# A minibinder against magnesium protoporphyrin IX methyltransferase

The binder covers a largely hydrophobic surface of magnesium protoporphyrin IX methyltransferase, where a leucine-rich helix lies beside a strand-and-loop segment bearing phenylalanines, with polar residues around the edges.

Target sequence: MPSTTAAGHSSQKAVEKQAEKQEVKGYFETTGFERWNRIYSESEDVNKVQRNIRLGHQKTVDNVLAWLQEQGDLASRSFCDAGCGVGSLSLPLARLGAGSIAASDLSEAMVAEASRRAGEAGIAPGQLSFQASDLESLSGRYDTVICLDVFIHYPQAAAEEMVRHLAAMAEKHLIVSFAPYTPLLALLKGIGQLFPGPSKTTRAYTLREEGIVRAAAEAGFSPVRRNLNQAPFYFSRLIAFERTAC

Starting binder, 74 residues: QSEKEEKEERKNFTKPEAELLYLMAEMVSKAYGFTDEQRNKIFSVYNEGTKETGEIPLEKAQEIKDLLKKYANQ

In silico complex, binder last:
């Protein structure tokens, strides 16, 4: 019986594509665009939405990598990647020579895929390790703690508490990104109500930056860099904080 | 205080935000089968609002939303 299974490369590509679709689907559902996905799931328009979300997230990751490279000294620094997904940040950061990276995600499936990608890339477990964990259970101390696009699941007060929690784990740097409150998202909610069908949208939270900055300040961190990374269907406020000198 | 801060903040949607509005307007127009005349009205407001920078003023974006709701409720 000849095997009709795809070659090893083809199987890995299919798994990677599915994991990427799952990441995009999760962001799409949490930002409130799921009504659009349900209506257009079999159309070319859905593929454009998913591509824009993926490209937007990649902009945020590339932005963080550029900032970390500018800071330098990566080989002597330890990193926590909280909410690592399939390793979109952790993998290239390891390749840039980061000293150690502790990566985590709530999804066991994401962690398994990220670990597989790291093994395939020849990245040693001593440099990059993965665990399945929620944010609240994370502990340890790291030169830099990074949490990208995870807070869209948290209402303002809970997101602020998570910022304080992560900041307590960070010795020098804290980097976060989140969906910012904007008048456009309020307007789009009104347009979205025009689409037929049941309105069972996953609650997606946009956050006021002032509260995030205040929560970080309460933990001794001040913002030193900001960017707004935008693409259609993707809006992410990125902030790098540094611990203030005493 | 916060009302004043909102009015003093950005009054134009960024180019990516305007592009998103365009795509949503097109999707709604398609879903409801808007006539050519209805689509032309909506997209003339969009084109006028974006012609200088690709950004769109909040007032124009609101006008587009109102037109979409009007035509969808016919």
């Amino acid at each position: 019986m000849p095997s009709t299974t795809a070659a090893g490369h083809s199987s890995q590509k299919a798994v990677e594509k599915q994991a990427e679709k799952q990441e995009v689907k999760g962001y799409f559902e949490t930002t409130g665009f799921e009504r659009w996905n349900r209506i257009y799931s079999e159309s070319e328009d859905v593929n454009k939405v998913q591509r824009n979300i993926r490209l937007g997230h990649q902009k945020t990751v590339d932005n963080v990598l550029a900032w970390l490279q500018e800071q330098g000294d990566l080989a002597s620094r330890s990193f926590c990647d909280a909410g690592c997904g399939v390793g979109s940040l952790s993998l290239p950061l390891a390749r840039l020579g980061a000293g150690s990276i502790a990566a985590s995600d709530l999804s066991e499936a994401m962690v398994a895929e990220a670990s597989r990608r790291a093994g395939e890339a020849g990245i040693a477990p001593g440099q990059l390790s993965f665990q399945a964990s929620d944010l609240e259970s994370l502990s340890g101390r790291y030169d830099t703690v990074i949490c990208l696009d995870v807070f869209i699941h948290y209402p303002q007060a809970a997101a602020e508490e998570m910022v304080r929690h992560l900041a307590a784990m960070a010795e020098k740097h804290l980097i976060v990104s989140f969906a910012p409150y904007t008048p456009l998202l309020a307007l789009l909610k009104g347009i979205g109500q025009l689409f037929p069908g049941p309105s069972k949208t996953t609650r997606a939270y946009t956050l006021r930056e002032e509260g995030i900055v205040r929560a970080a300040a309460e933990a001794g961190f001040s913002p030193v860099r900001r960017n707004l990374n935008q693409a259609p269907f993707y809006f992410s406020r990125l902030i790098a904080f540094e611990r203030t000198a005493c | 205080q916060s009302e004043k801060e909102e009015k003093e903040e950005r009054k134009n949607f960024t180019k990516p935000e305007a592009e998103l509005l365009y795509l949503m307007a097109e999707m709604v127009s398609k879903a409801y089968g808007f006539t050519d005349e209805q689509r032309n009205k909506i997209f003339s407001v969009y084109n006028e609002g974006t012609k200088e920078t690709g950004e769109i003023p909040l007032e124009k974006a609101q006008e587009i939303k109102d037109l979409l709701k009007k035509y969808a409720n016919q």

The binder's first helix makes most of the initial contacts. Its Phe13 and Glu17 rest on target Leu184, Thr14 hydrogen-bonds to target Gln230, and Leu20 and Leu23 meet target Phe233. The third helix lies against target Leu187, Ile191 and Leu194.

All structures and affinity changes here are computed predictions, not measurements. Each mutant is made from, and compared with, the best design so far, called the baseline.

1. T14N with E17S is expected to reduce affinity. In the baseline, these first-helix positions supply the hydrogen bond to target Gln230 and packing against target Leu184 and Phe235. The mutant cannot be placed reliably on the target, and the two mutations' effects cannot be separated.

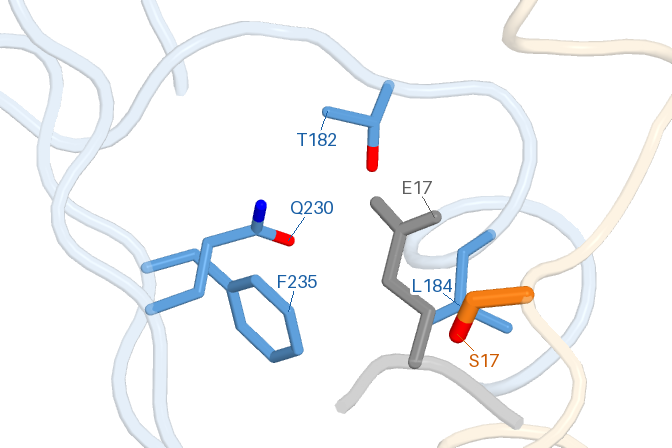
E17S overlaid on the baseline pose near target Leu184, Gln230 and Phe235, with the old side chain gray, the new one orange and target residues blue. Each close-up shows one of several predicted models, with close polar atoms joined by dashes; some don't hold up in repeat predictions, and the text doesn't count them.

2. With T14Q and E17T, predicted affinity falls sharply. The same sites now carry a longer amide and a branched alcohol, and again no dependable binding mode emerges. Either mutation could be responsible, and the starting design remains the baseline.

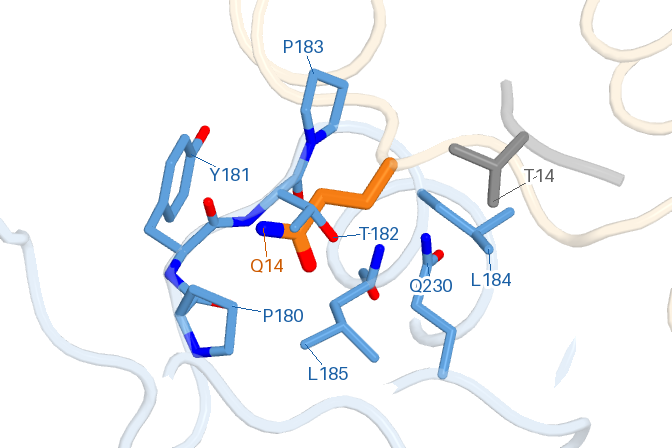
T14Q overlaid on the baseline pose, with target Thr182, Pro183, Leu184 and Gln230.

3. P16T with L20Q is predicted to be beneficial. The binder shifts, and its Ala31 reaches target Trp36. Thr16 keeps the proline's contacts with target Gln230 and Ala231 and adds Pro232 and Phe235. A turn along the first helix, Gln20 stays against target Leu188 and Phe233, trades Phe235 for Pro232, and hydrogen-bonds to the Phe233 backbone. Both mutations enter the baseline.

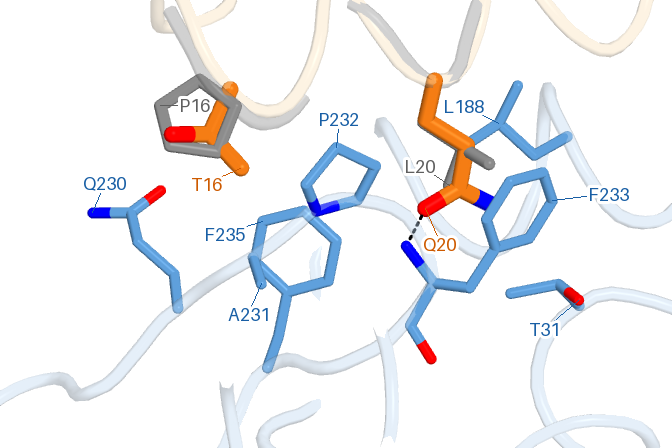
P16T and L20Q with target Leu188, Gln230, Pro232, Phe233 and Phe235.

4. The reversion Q20L lowers predicted affinity. Leucine keeps the glutamine's packing partners and adds target Phe235, but cannot form the backbone hydrogen bond, and binder Met24 loses touch with target Phe233. This isolates a contribution from Gln20, probably through its amide, and the glutamine stays.

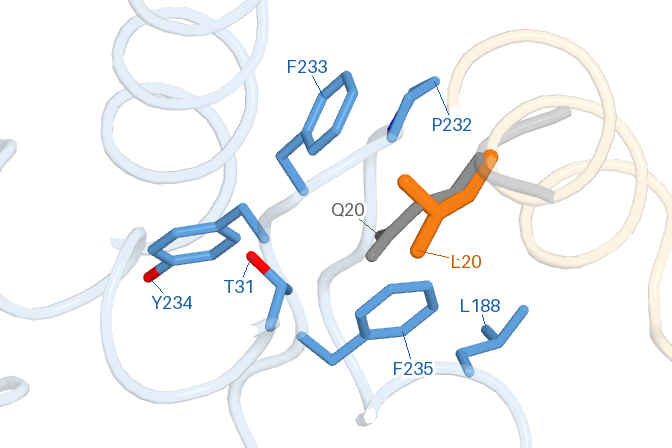
Q20L with target Leu188, Pro232, Phe233 and Phe235.

5. L23E with Y32F is predicted to be strongly deleterious. The first puts a charge where leucine lay against target Phe233, and the second removes the hydroxyl that bonded to the backbone of target Leu194. Both are plausible costs, but the paired mutant yields no trustworthy complex and singles out neither.

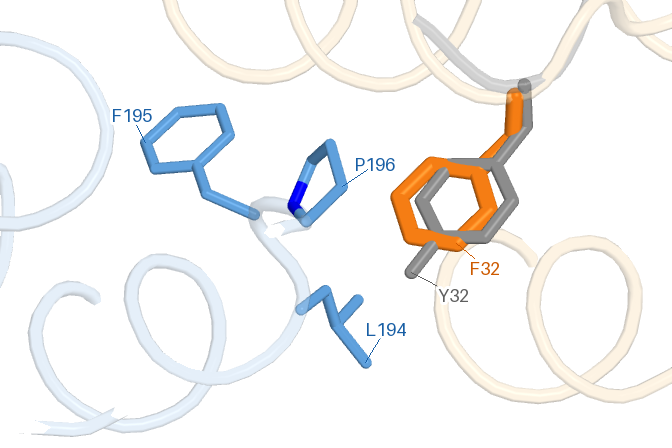
Y32F overlaid on the baseline pose, with target Leu194, Phe195 and Pro196.

6. Q20F is expected to reduce affinity. Like leucine, the ring adds target Phe235 while giving up the hydrogen bond to Phe233. Binder Thr16 also loses target Pro232, and binder Met24 loses target Phe233. Extra hydrophobic bulk seems a poor substitute for the polar bond.

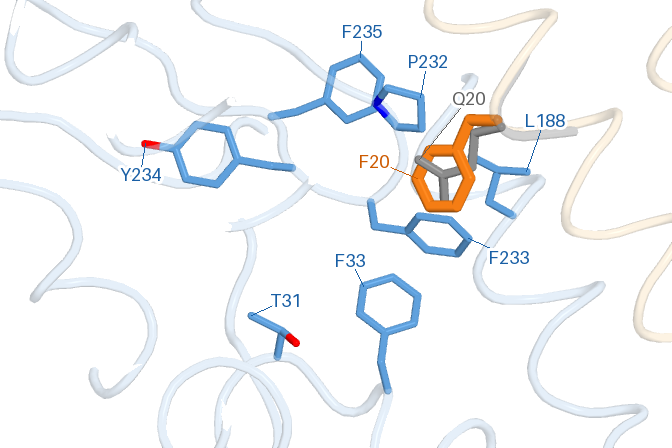
Q20F among target Leu188, Pro232, Phe233 and Phe235.

7. Predicted affinity falls with T16A. Threonine lies against target Gln230, Ala231, Pro232 and Phe235, whereas alanine makes no lasting contact, presumably because it is too short. Binder Leu21 also leaves target Leu188. New contacts elsewhere, including binder Met24 with target Phe33 and Trp36, apparently do not compensate.

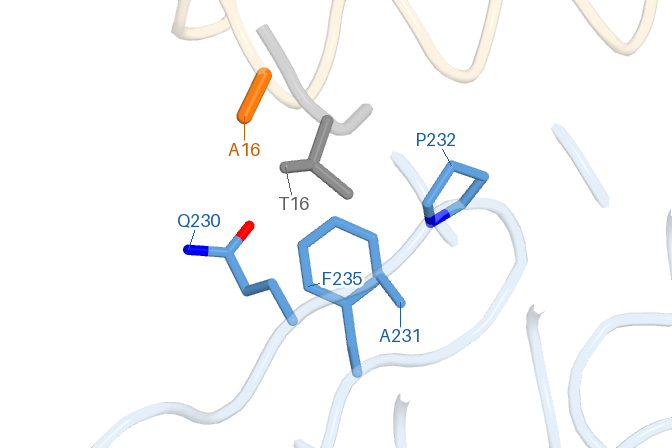
T16A with target Gln230, Ala231, Pro232 and Phe235.

8. L68I, in the third helix, is expected to reduce affinity greatly. Both isomers touch target Ile191, and binder Gln20 gains target Phe235, so the contacts do not explain the drop. Isoleucine's branching near the backbone may suit this helix less well.

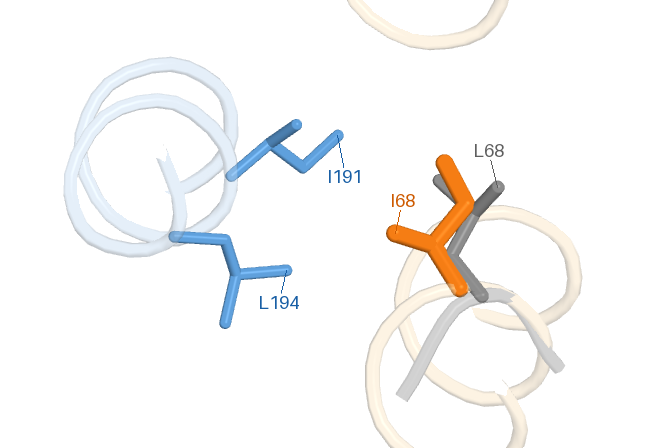
L68I beside target Ile191 and Leu194.

9. With A61K, also in the third helix, predicted affinity drops steeply. The alanine sits against target Leu187, while the mutant has no well-defined placement. A long, charged side chain probably fits badly where a methyl group meets a hydrophobic surface.

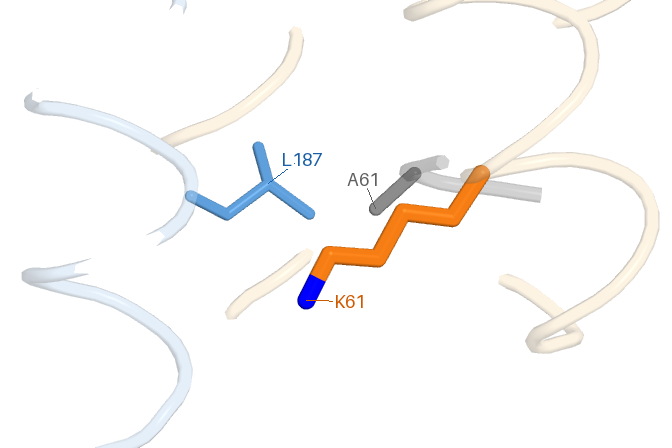
A61K overlaid on the baseline pose, beside target Leu187.

10. E19F, in the first helix, is predicted to be highly deleterious. The ring touches target Pro232, as glutamate does. Farther along, binder Met27 loses target Asp45 and gains a backbone hydrogen bond to target Tyr40, while target Trp36 exchanges binder Ala31 for Met24. These mixed changes offer no clear cause for so large a loss.

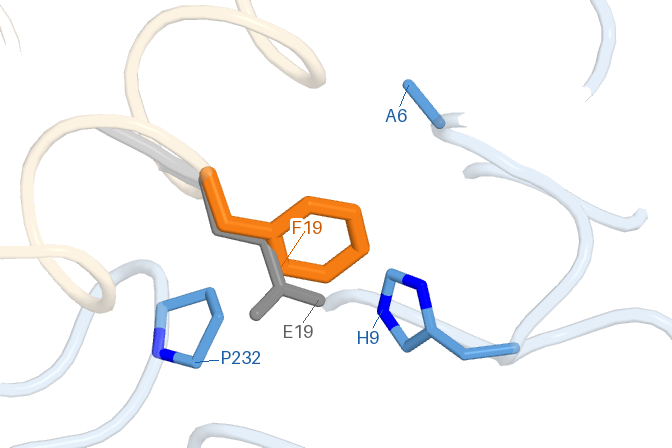
E19F with target Ala6, His9 and Pro232, the old binder overlaid on the new pose.

11. M24A brings a large fall in predicted affinity. This first-helix methionine spans target Leu188, Ile191 and Phe233, and without it the binder's position becomes uncertain. Alanine likely leaves a gap in the hydrophobic middle of the interface.

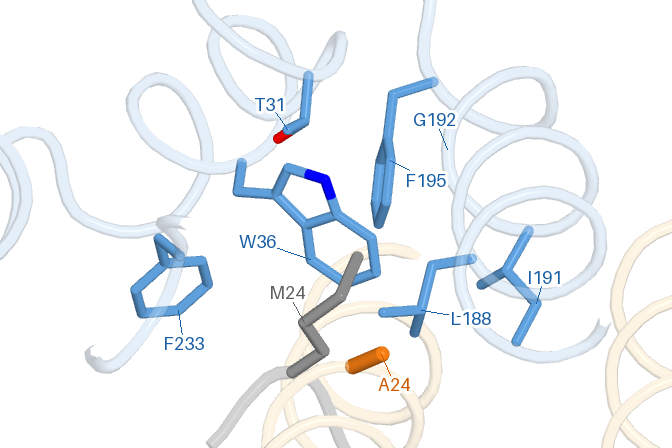
M24A with target Trp36, Leu188, Ile191 and Phe233.

12. L23M is expected to enhance affinity. Methionine preserves the leucine's contact with target Phe233 and also reaches target Lys48 and Pro232. Its longer, unbranched chain may follow this surface better while remaining hydrophobic. The mutant becomes the baseline.

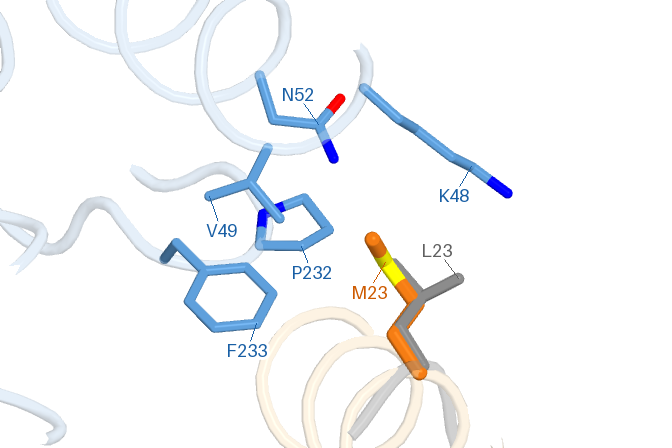
L23M with target Lys48, Pro232 and Phe233.

13. Q20V is predicted to be deleterious. Valine touches the same target residues as leucine and phenylalanine do here, and likewise lacks the hydrogen bond to the target Phe233 backbone. Binder Leu21 also loses target Leu188. With small, medium and large hydrophobic replacements all falling short, the missing amide is the likeliest common cause.

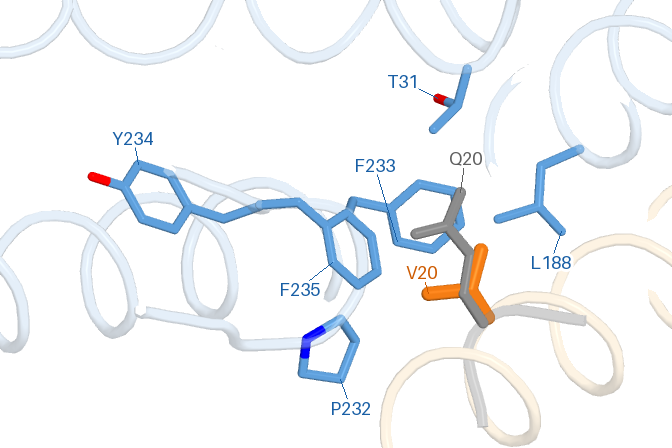
Q20V beside target Leu188, Pro232, Phe233 and Phe235.

14. With E17A, predicted affinity rises sharply. Alanine keeps the glutamate's contact with target Leu184 but not Phe235. Binder Glu9 now touches target Leu228 and forms a salt bridge with target Arg237, and binder Phe13 gains target Thr182, although binder Thr14 loses its hydrogen bond to target Gln230. Removing a charge from this hydrophobic patch may let the helix settle better. Serine and threonine also remove it, but they are polar, favor helices less and appear only alongside mutations of Thr14. E17A joins the baseline.

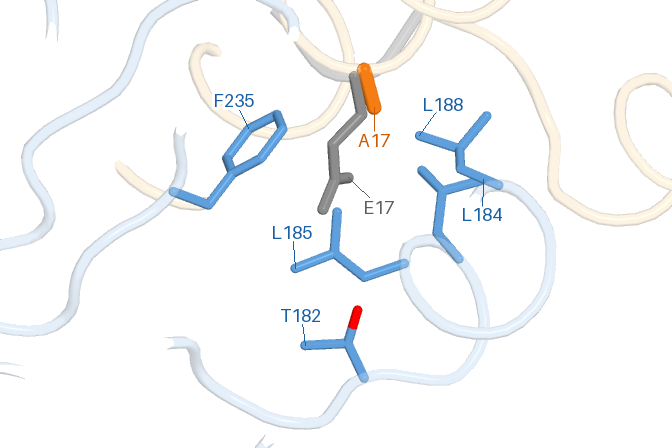
E17A with target Thr182, Leu184, Leu185, Leu188 and Phe235.

15. F13I with A72Y is expected to reduce affinity severely. Binder Phe13 nestles among target Thr182, Leu184, Leu185, Leu228 and Phe235, whereas Ala72 in the third helix has no persistent target partner. Loss of the ring is the natural suspect, but the mutant has no reliable bound structure and the tyrosine could also contribute. Neither mutation is kept.

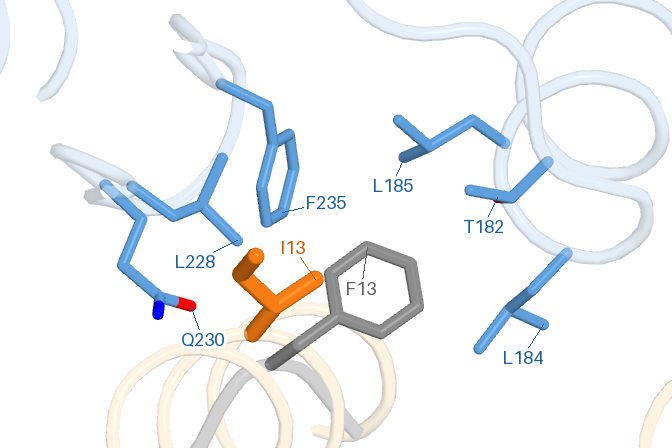
F13I overlaid on the baseline pose, with target Thr182, Leu184, Leu185, Leu228 and Phe235.

The best design is mutant 14, which carries P16T, E17A, L20Q and L23M and is predicted to bind far better than the start.

Final sequence: QSEKEEKEERKNFTKTAAEQLYMMAEMVSKAYGFTDEQRNKIFSVYNEGTKETGEIPLEKAQEIKDLLKKYANQ

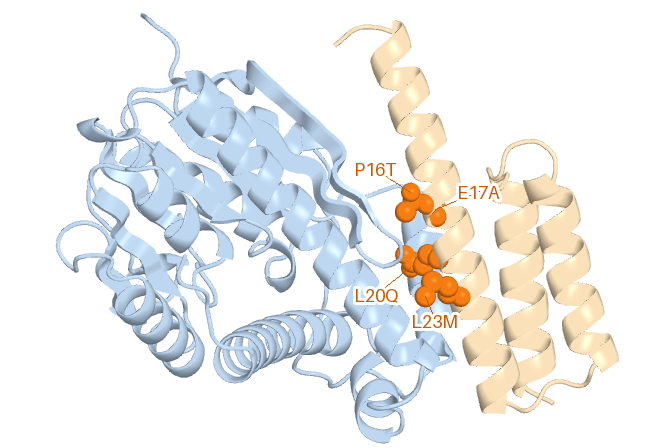
The whole final complex, with the target pale blue, the binder pale orange and side chains that differ from the start as orange spheres.

The predictions favor a hydrophobic first-helix face with well-placed polar groups. On the binder, Phe13 occupies the patch around target Leu184 and Phe235, Met24 spans target Leu188, Ile191 and Phe233, and Met23 reaches from target Phe233 to Lys48. Position 17 does better with a small, nonpolar alanine than with glutamate. Position 20 favors glutamine, which bonds to the target Phe233 backbone, and position 16 favors threonine, which bonds to target Gln230 in the final model. Binder Glu9 and Tyr32 add polar links to target Arg237 and the Leu194 backbone, though neither is tested alone. In the third helix, the preference is for Ala61 against target Leu187 and Leu68 against target Ile191.

The predictions argue against hydrophobic replacements for binder Gln20, trimming Thr16 or Met24 to alanine, and placing phenylalanine at 19, lysine at 61 or isoleucine at 68. A charge at 23 and loss of the ring at 13 also look risky, though that evidence comes only from paired mutations.